# Fitting a nanobody to a ParB/Sulfiredoxin domain

How can a binder cover a greasy patch while satisfying the charges and backbone groups around it? That is the problem posed by a largely helical site on a ParB/Sulfiredoxin domain-containing protein from Rhodospirillales, where nonpolar side chains lie among acids, arginines and a short loop. Nothing here is measured: all structures and effects on binding are computed predictions.

Target sequence: MGIRLEERDLLDVAVEHGLKDYPFWAGAERRITDADIDRALAEERLIAPDDNRDPNTPMSAEEHAARVAWLVRHGDFRRMNLVFRNGRLCDGNHRFAACLYAGIERIRCVFMETDTVQAAAAA

Starting nanobody: DVQLVESGGGLVQPGGSLRLSCAASESIVSSYSMAWYRQGPGEQRELVAVIYKTGFADYADSVKGRFTISRDNAKNMVYLLMSNLRPEDTAVYYCNRLSSEPWGQGTQVTVSS

Modelled complex:
């Protein structure tokens, strides 16, 4: 497993990985919007990332927006990571959404790649 | 390079008001979340107010209800209206894109009893 850590321009890394909009989470009824995040901030509906939530119960779009809003208000954008595995964002979807909402210029990225055998089999 | 120039600071009595201005050299105010920070003597720079690119404004607890951030996208201007000023608000105030560098010279606000 190869691991590479880089600080990247958000817009560049988003374009390179096809991330042009808020993530669509499986089990959510719809994609979140700026208005959903604004509302969560205004209503103080914030869900911390370490919330002990049942992982088998899907979060609603509004609950996802509440988690993004928590990151927007309380997150340290300079210390956030986006984690990519084989070119796909595998961890940090809420962090990416928070960065996109806030217009953050630069973000720390972790790039992970599989073994050459797996890559050759996919070719 | 984007340049941000703060102005409007000064000496004011407690309970007074000031409006700070931030002029951007490029059309960035509508594309980024813009923020005001402040740094008192010997203190760390702290976030005071942010206006997200959506237009939603948020504030540090210490200034909520007293300060108002706003922007004028057409003029590339960001403002901070400070009301009911206290000696604790004495600081150099800086404008920037949220979580960005570098910093401008700032504008000094002094609230003297």
């Amino acid at each position: 497993m190869g691991i590479r850590l880089e600080e990247r321009d958000l817009l560049d890394v988003a374009v390179e990985h096809g991330l042009k909009d808020y993530p669509f989470w499986a089990g959510a009824e719809r994609r979140i919007t700026d208005a959903d995040i604004d509302r969560a901030l205004a209503e103080e509906r914030l869900i911390a990332p370490d919330d002990n939530r049942d992982p088998n119960t899907p979060m609603s779009a509004e609950e996802h927006a509440a988690r993004v809003a928590w990151l927007v208000r309380h997150g340290d954008f300079r210390r956030m990571n986006l984690v990519f595995r084989n070119g796909r964002l595998c961890d940090g979807n809420h962090r990416f959404a928070a960065c996109l909402y806030a217009g953050i210029e630069r973000i720390r990225c972790v790039f992970m790649e599989t073994d050459t055998v797996q890559a050759a089999a996919a070719a | 390079d984007v340049q941000l120039v703060e102005s409007g600071g000064g000496l004011v009595q407690p309970g007074g008001s000031l409006r700070l201005s931030c002029a951007a050299s490029e059309s960035i105010v509508s594309s980024y979340s813009m923020a005001w920070y402040r740094q008192g003597p010997g203190e760390q720079r702290e976030l005071v107010a942010v206006i997200y690119k959506t237009g939603f404004a948020d504030y540090a607890d210490s200034v909520k209800g007293r300060f108002t951030i706003s922007r004028d996208n057409a003029k590339n201007m960001v403002y901070l209206l400070m009301s009911n000023l206290r000696p604790e608000d004495t600081a150099v105030y800086y404008c920037n894109r949220l979580s960005s560098e570098p910093w401008g010279q700032g504008t000094q606000v002094t609230v003297s009893s």

Every mutation is in the nanobody, whose binding loops are CDR1, CDR2 and CDR3. Each mutant is made from, and compared with, the best design so far, called the working design.

## CDR2 and the target helices

Would changing tyrosine 52 to phenylalanine and serine 100 to glutamate disrupt binding?

Prediction: Yes, severely. Tyr52 in CDR2 rests against target Leu41, Val72, Tyr101 and Ala102, while Ser100 in CDR3 grazes target Arg78. The mutant cannot be placed reliably, and either the lost hydroxyl or the added charge could be responsible.

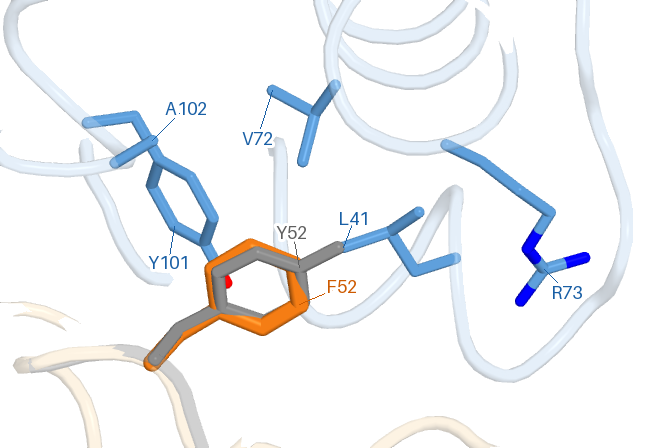
Tyrosine 52 to phenylalanine, overlaid on the earlier pose, with the old side chain gray, the new one orange and target residues, including Val72 and Tyr101, blue. Dashes in these pictures mark polar contacts in a single prediction; the text counts only contacts that most of the models share.

Which way does binding move with alanine 57 to threonine and aspartate 58 to leucine?

Prediction: Sharply downward. In CDR2, Ala57 has no lasting contact, but Asp58 forms a salt bridge with target Arg73. Leucine cannot pair with that charge, a plausible cost, though no dependable model shows it.

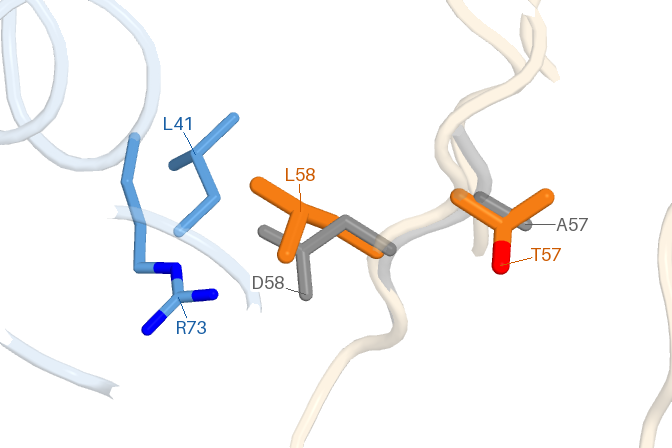
Alanine 57 to threonine and aspartate 58 to leucine, overlaid on the earlier pose near target Leu41 and Arg73.

True or false: isoleucine 28 to serine with phenylalanine 56 to valine weakens binding.

Prediction: True, it becomes weaker. Ile28 in CDR1 makes no steady contact, whereas Phe56 in CDR2 covers target Leu41 and Ala42. The mutant's placement is uncertain, but the missing ring is the likelier cause.

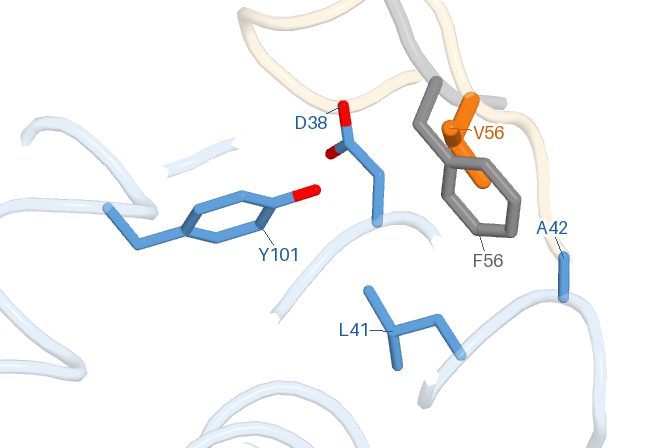
Phenylalanine 56 to valine beside target Leu41 and Ala42.

## Around the target loop

Would serine 33 to glycine with aspartate 58 to glutamate disrupt binding?

Prediction: No, it greatly enhances binding. Ser33 in CDR1 hydrogen-bonds to the backbone of target Ala102; glycine bonds backbone to backbone with both Ala102 and Gly103 of the target. Removing the side chain may let the chains approach more closely. Glu58 keeps the bridge to target Arg73 and also lies against it, so either mutation could contribute. Both enter the working design.

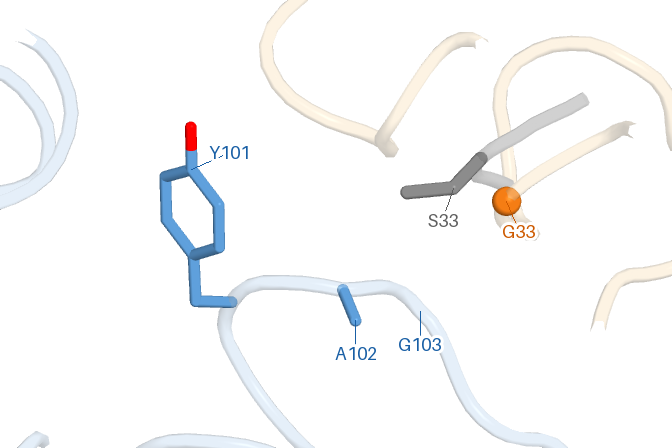
Serine 33 to glycine beside target Ala102 and Gly103.

For glycine 33 to serine with alanine 57 to threonine, in which direction does binding change?

Prediction: Steeply downward. No reliable complex emerges. Serine may disturb Gly33's backbone pairing with target Ala102 and Gly103, although threonine at the noncontacting position 57 now appears in two poor mutants.

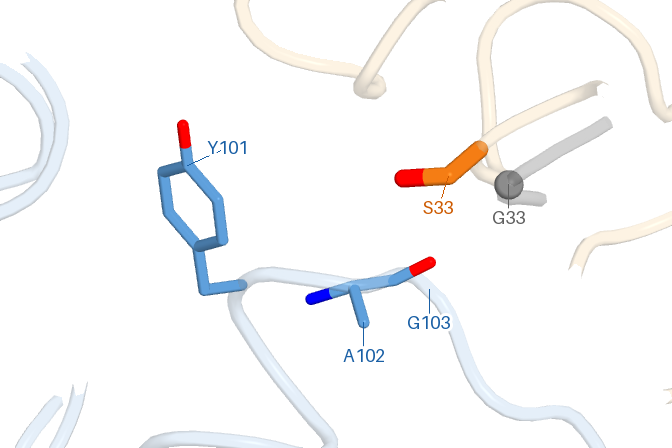
Glycine 33 to serine near target Tyr101, Ala102 and Gly103.

True or false: arginine 97 to phenylalanine with leucine 98 to methionine makes a weaker binder.

Prediction: False; binding barely shifts. In CDR3, position 97 gives up its salt bridge to target Glu105. Meanwhile Met98 keeps leucine's contact with target Ile104 and reaches target Phe77 and Ala102. Extra packing may offset the lost charge pair. The working design stays unchanged.

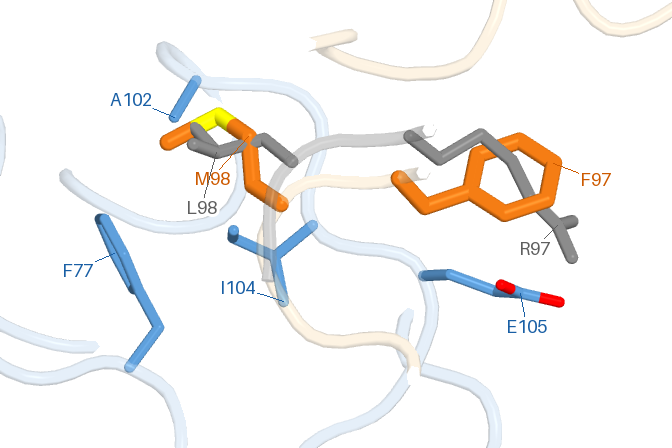
Arginine 97 to phenylalanine and leucine 98 to methionine among target Phe77, Ile104 and Glu105.

Would glycine 33 to serine with serine 100 to threonine impair binding?

Prediction: Yes, heavily. Ser100 only brushes target Glu105, so suspicion again falls on losing glycine against the target loop. The mutant has no trustworthy structure to confirm this.

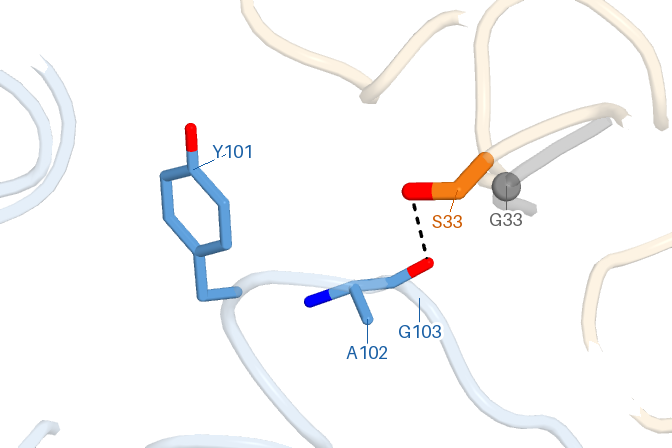
Glycine 33 to serine facing target Ala102 and Gly103.

## The helical face

Which way does binding go with phenylalanine 56 to valine and glutamate 58 to threonine?

Prediction: Downward. Phe56 touches target Asp38, Leu41 and Ala42; valine misses the last. Thr58 still meets target Arg73 but forms no salt bridge. That arginine gains a bridge to binder Asp61 and a hydrogen bond to the backbone of binder Tyr59, yet also sits near the like charge of binder Lys64. The new contacts apparently fail to compensate.

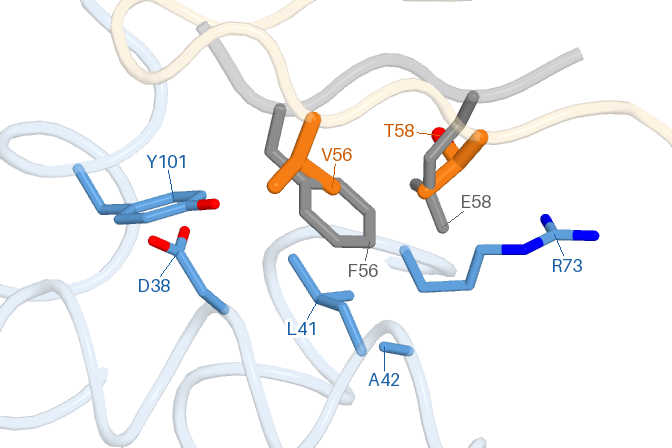
Phenylalanine 56 to valine and glutamate 58 to threonine with target Leu41, Ala42 and Arg73.

True or false: phenylalanine 56 to leucine weakens binding.

Prediction: True. Leucine retains target Leu41 but loses target Asp38 and Ala42. This single mutation suggests that being nonpolar is not enough: the broad ring spans more of the helix.

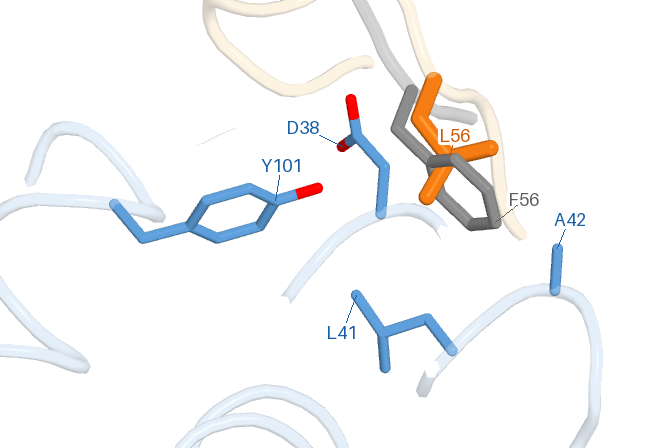
Phenylalanine 56 to leucine beside target Asp38, Leu41 and Ala42.

Would tyrosine 52 to valine with glutamate 58 to tyrosine disrupt binding?

Prediction: Yes, drastically. The mutant loses both the ring lying on target Val72, Tyr101 and Ala102 and the charge paired with target Arg73. Either loss could explain why it finds no convincing placement.

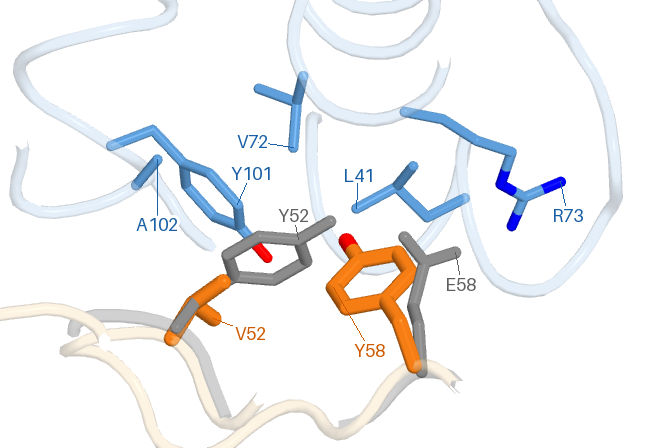
Tyrosine 52 to valine and glutamate 58 to tyrosine, overlaid on the earlier pose near target Val72, Arg73 and Tyr101.

## Where helices meet loop

For tyrosine 32 to asparagine with leucine 98 to tryptophan, which way does binding shift?

Prediction: Far downward. Tyr32 in CDR1 leans on target Glu105, and Leu98 on target Ile104. Asparagine may cover too little, or tryptophan may crowd its neighbors; the modelled complex is too uncertain to tell.

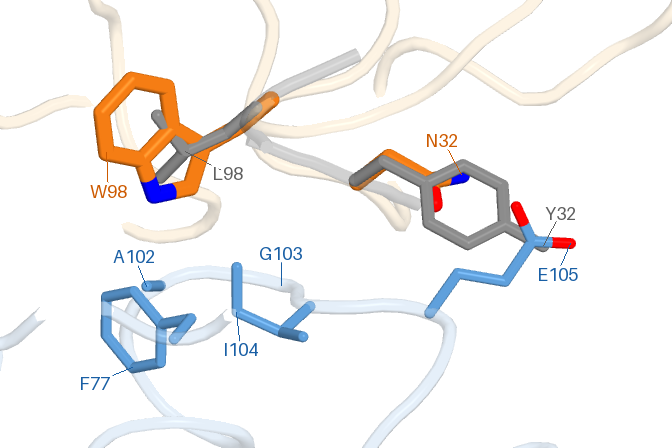
Tyrosine 32 to asparagine and leucine 98 to tryptophan near target Phe77, Ile104 and Glu105.

True or false: glycine 33 to leucine with tyrosine 52 to methionine makes a weaker binder.

Prediction: True, much weaker. Both original residues meet target Ala102. Leucine may obstruct backbone pairing, while flexible methionine lacks tyrosine's flat face. No credible arrangement is found.

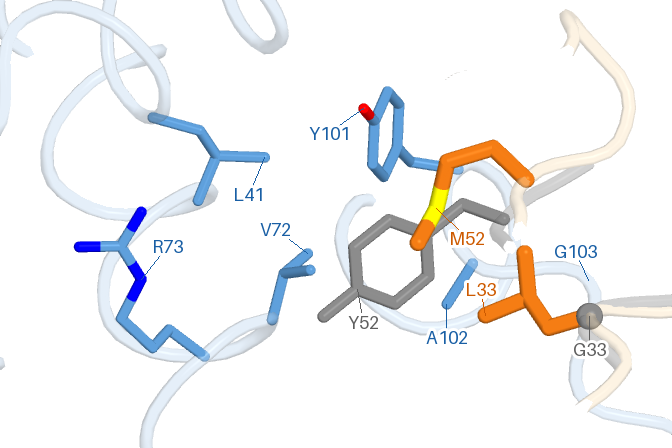
Glycine 33 to leucine and tyrosine 52 to methionine, overlaid on the earlier pose near target Tyr101, Ala102 and Gly103.

Would glycine 33 to alanine with leucine 98 to valine harm binding?

Prediction: Yes, greatly. Even a methyl group might hinder the approach to target Ala102 and Gly103, while shorter valine might not reach target Ile104. Without a settled structure, both remain guesses.

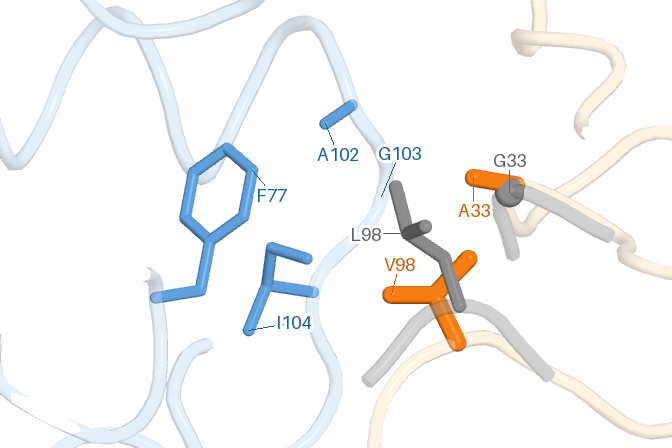
Glycine 33 to alanine and leucine 98 to valine beside target Ala102, Gly103 and Ile104.

In which direction do tyrosine 32 to alanine and tyrosine 52 to asparagine move binding?

Prediction: Strongly downward. One ring covers target Glu105, the other target Val72, Tyr101 and Ala102. Removing both probably sacrifices too much contact surface, and the mutant's position is unresolved.

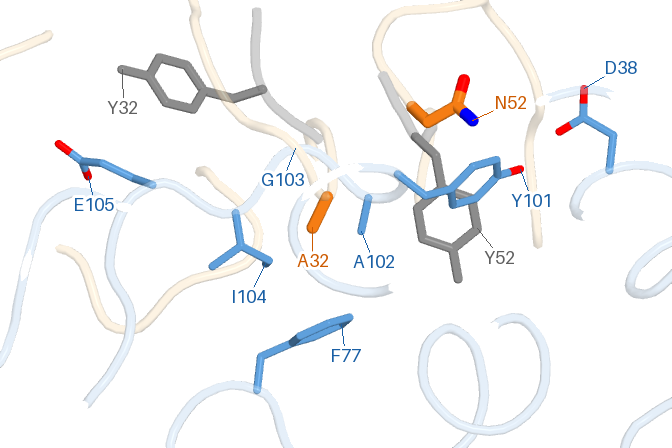
Tyrosine 32 to alanine and tyrosine 52 to asparagine, overlaid on the earlier pose near target Tyr101 and Glu105.

## The charged rim and its neighbors

True or false: leucine 98 to lysine with glutamate 101 to isoleucine weakens binding.

Prediction: True, by a wide margin. These CDR3 mutations put a charge where leucine meets target Ile104 and remove the acid bridging to target Arg78. Both look chemically mismatched, though the mutant's contacts cannot be assigned.

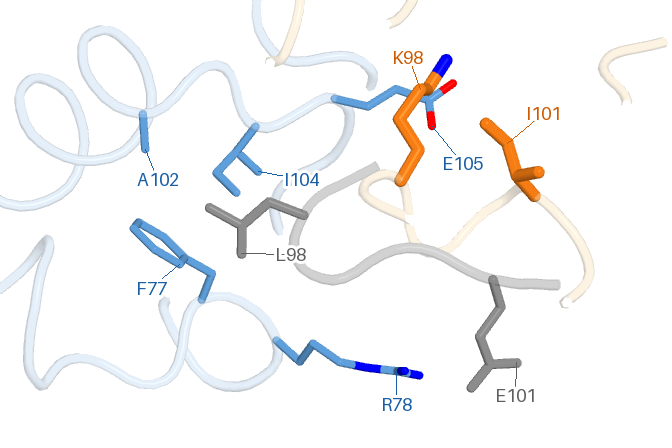
Leucine 98 to lysine and glutamate 101 to isoleucine, overlaid on the earlier pose near target Arg78 and Ile104.

Would arginine 97 to lysine disrupt binding?

Prediction: No, it enhances binding. Lysine preserves the salt bridge with target Glu105 and adds packing against it, perhaps because its slimmer tip fits better. The gain comes despite binder Glu101 losing its bridge to target Arg78. Lys97 joins the working design.

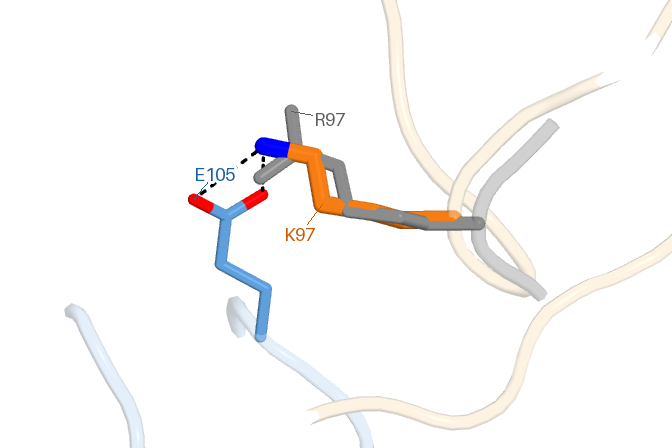
Arginine 97 to lysine beside target Glu105.

For tyrosine 52 to aspartate, which way does binding change?

Prediction: Sharply downward. Tyr52 nestles against target Val72, Tyr101 and Ala102 and hydrogen-bonds to that valine's backbone. The mutant sits differently, with Asp52 bridging to target Arg85. A small acid presumably suits the original, largely nonpolar patch poorly.

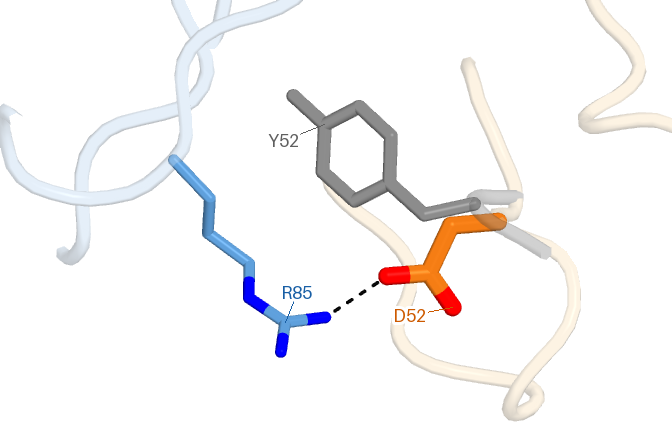
Tyrosine 52 to aspartate near target Arg85, with the old binder overlaid on the new pose.

True or false: serine 31 to tryptophan with glutamate 58 to aspartate makes a weaker binder.

Prediction: False, it becomes stronger. Position 31 in CDR1 only skims target Gly103 before and after, and Asp58 keeps the bridge to target Arg73 with less packing. These contacts do not explain the gain. Both mutations are kept.

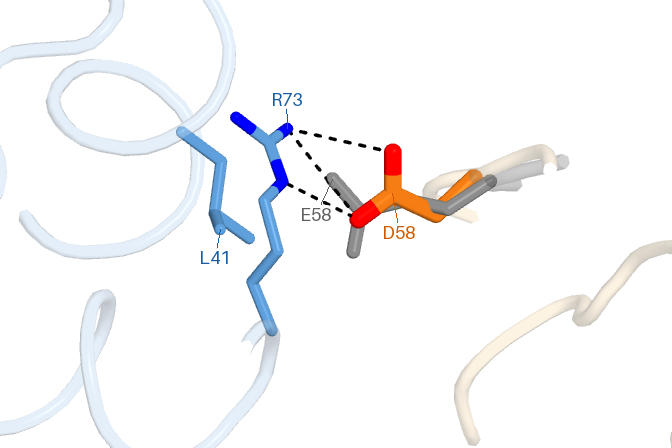
Glutamate 58 to aspartate beside target Leu41 and Arg73.

## The whole interface

This last mutant is the best design overall: DVQLVESGGGLVQPGGSLRLSCAASESIVSWYGMAWYRQGPGEQRELVAVIYKTGFADYADSVKGRFTISRDNAKNMVYLLMSNLRPEDTAVYYCNKLSSEPWGQGTQVTVSS

It differs from the start by Trp31, Gly33 and Lys97, and is predicted to bind far better, with a confidently modelled interface.

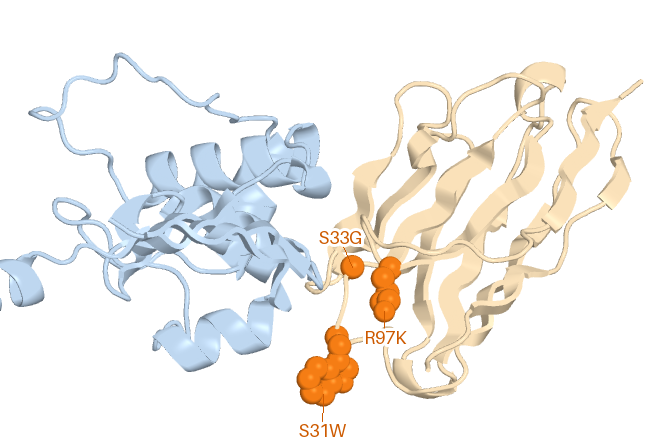
The final complex, with the target pale blue, the binder pale orange and side chains that differ from the start as orange spheres.

Against the target helices, the predictions favor aromatic rings at binder Tyr52 and Phe56, supported by hydrogen bonds from Lys53 and Thr54. Against the backbone of target Ala102 and Gly103, they favor glycine at binder position 33, although no mutant changes it alone. A medium-sized nonpolar residue at binder position 98 suits target Phe77 and Ile104.

Around the rim, the predictions favor complementary charges: binder Lys97, with Tyr32 alongside, for target Glu105, and an acid at binder position 58 for target Arg73. The bridge from binder Glu101 to target Arg78 returns in the final model but seems less essential. The changes to avoid are shrinking the CDR2 rings, placing charge on the nonpolar patch and, probably, adding a side chain at binder position 33.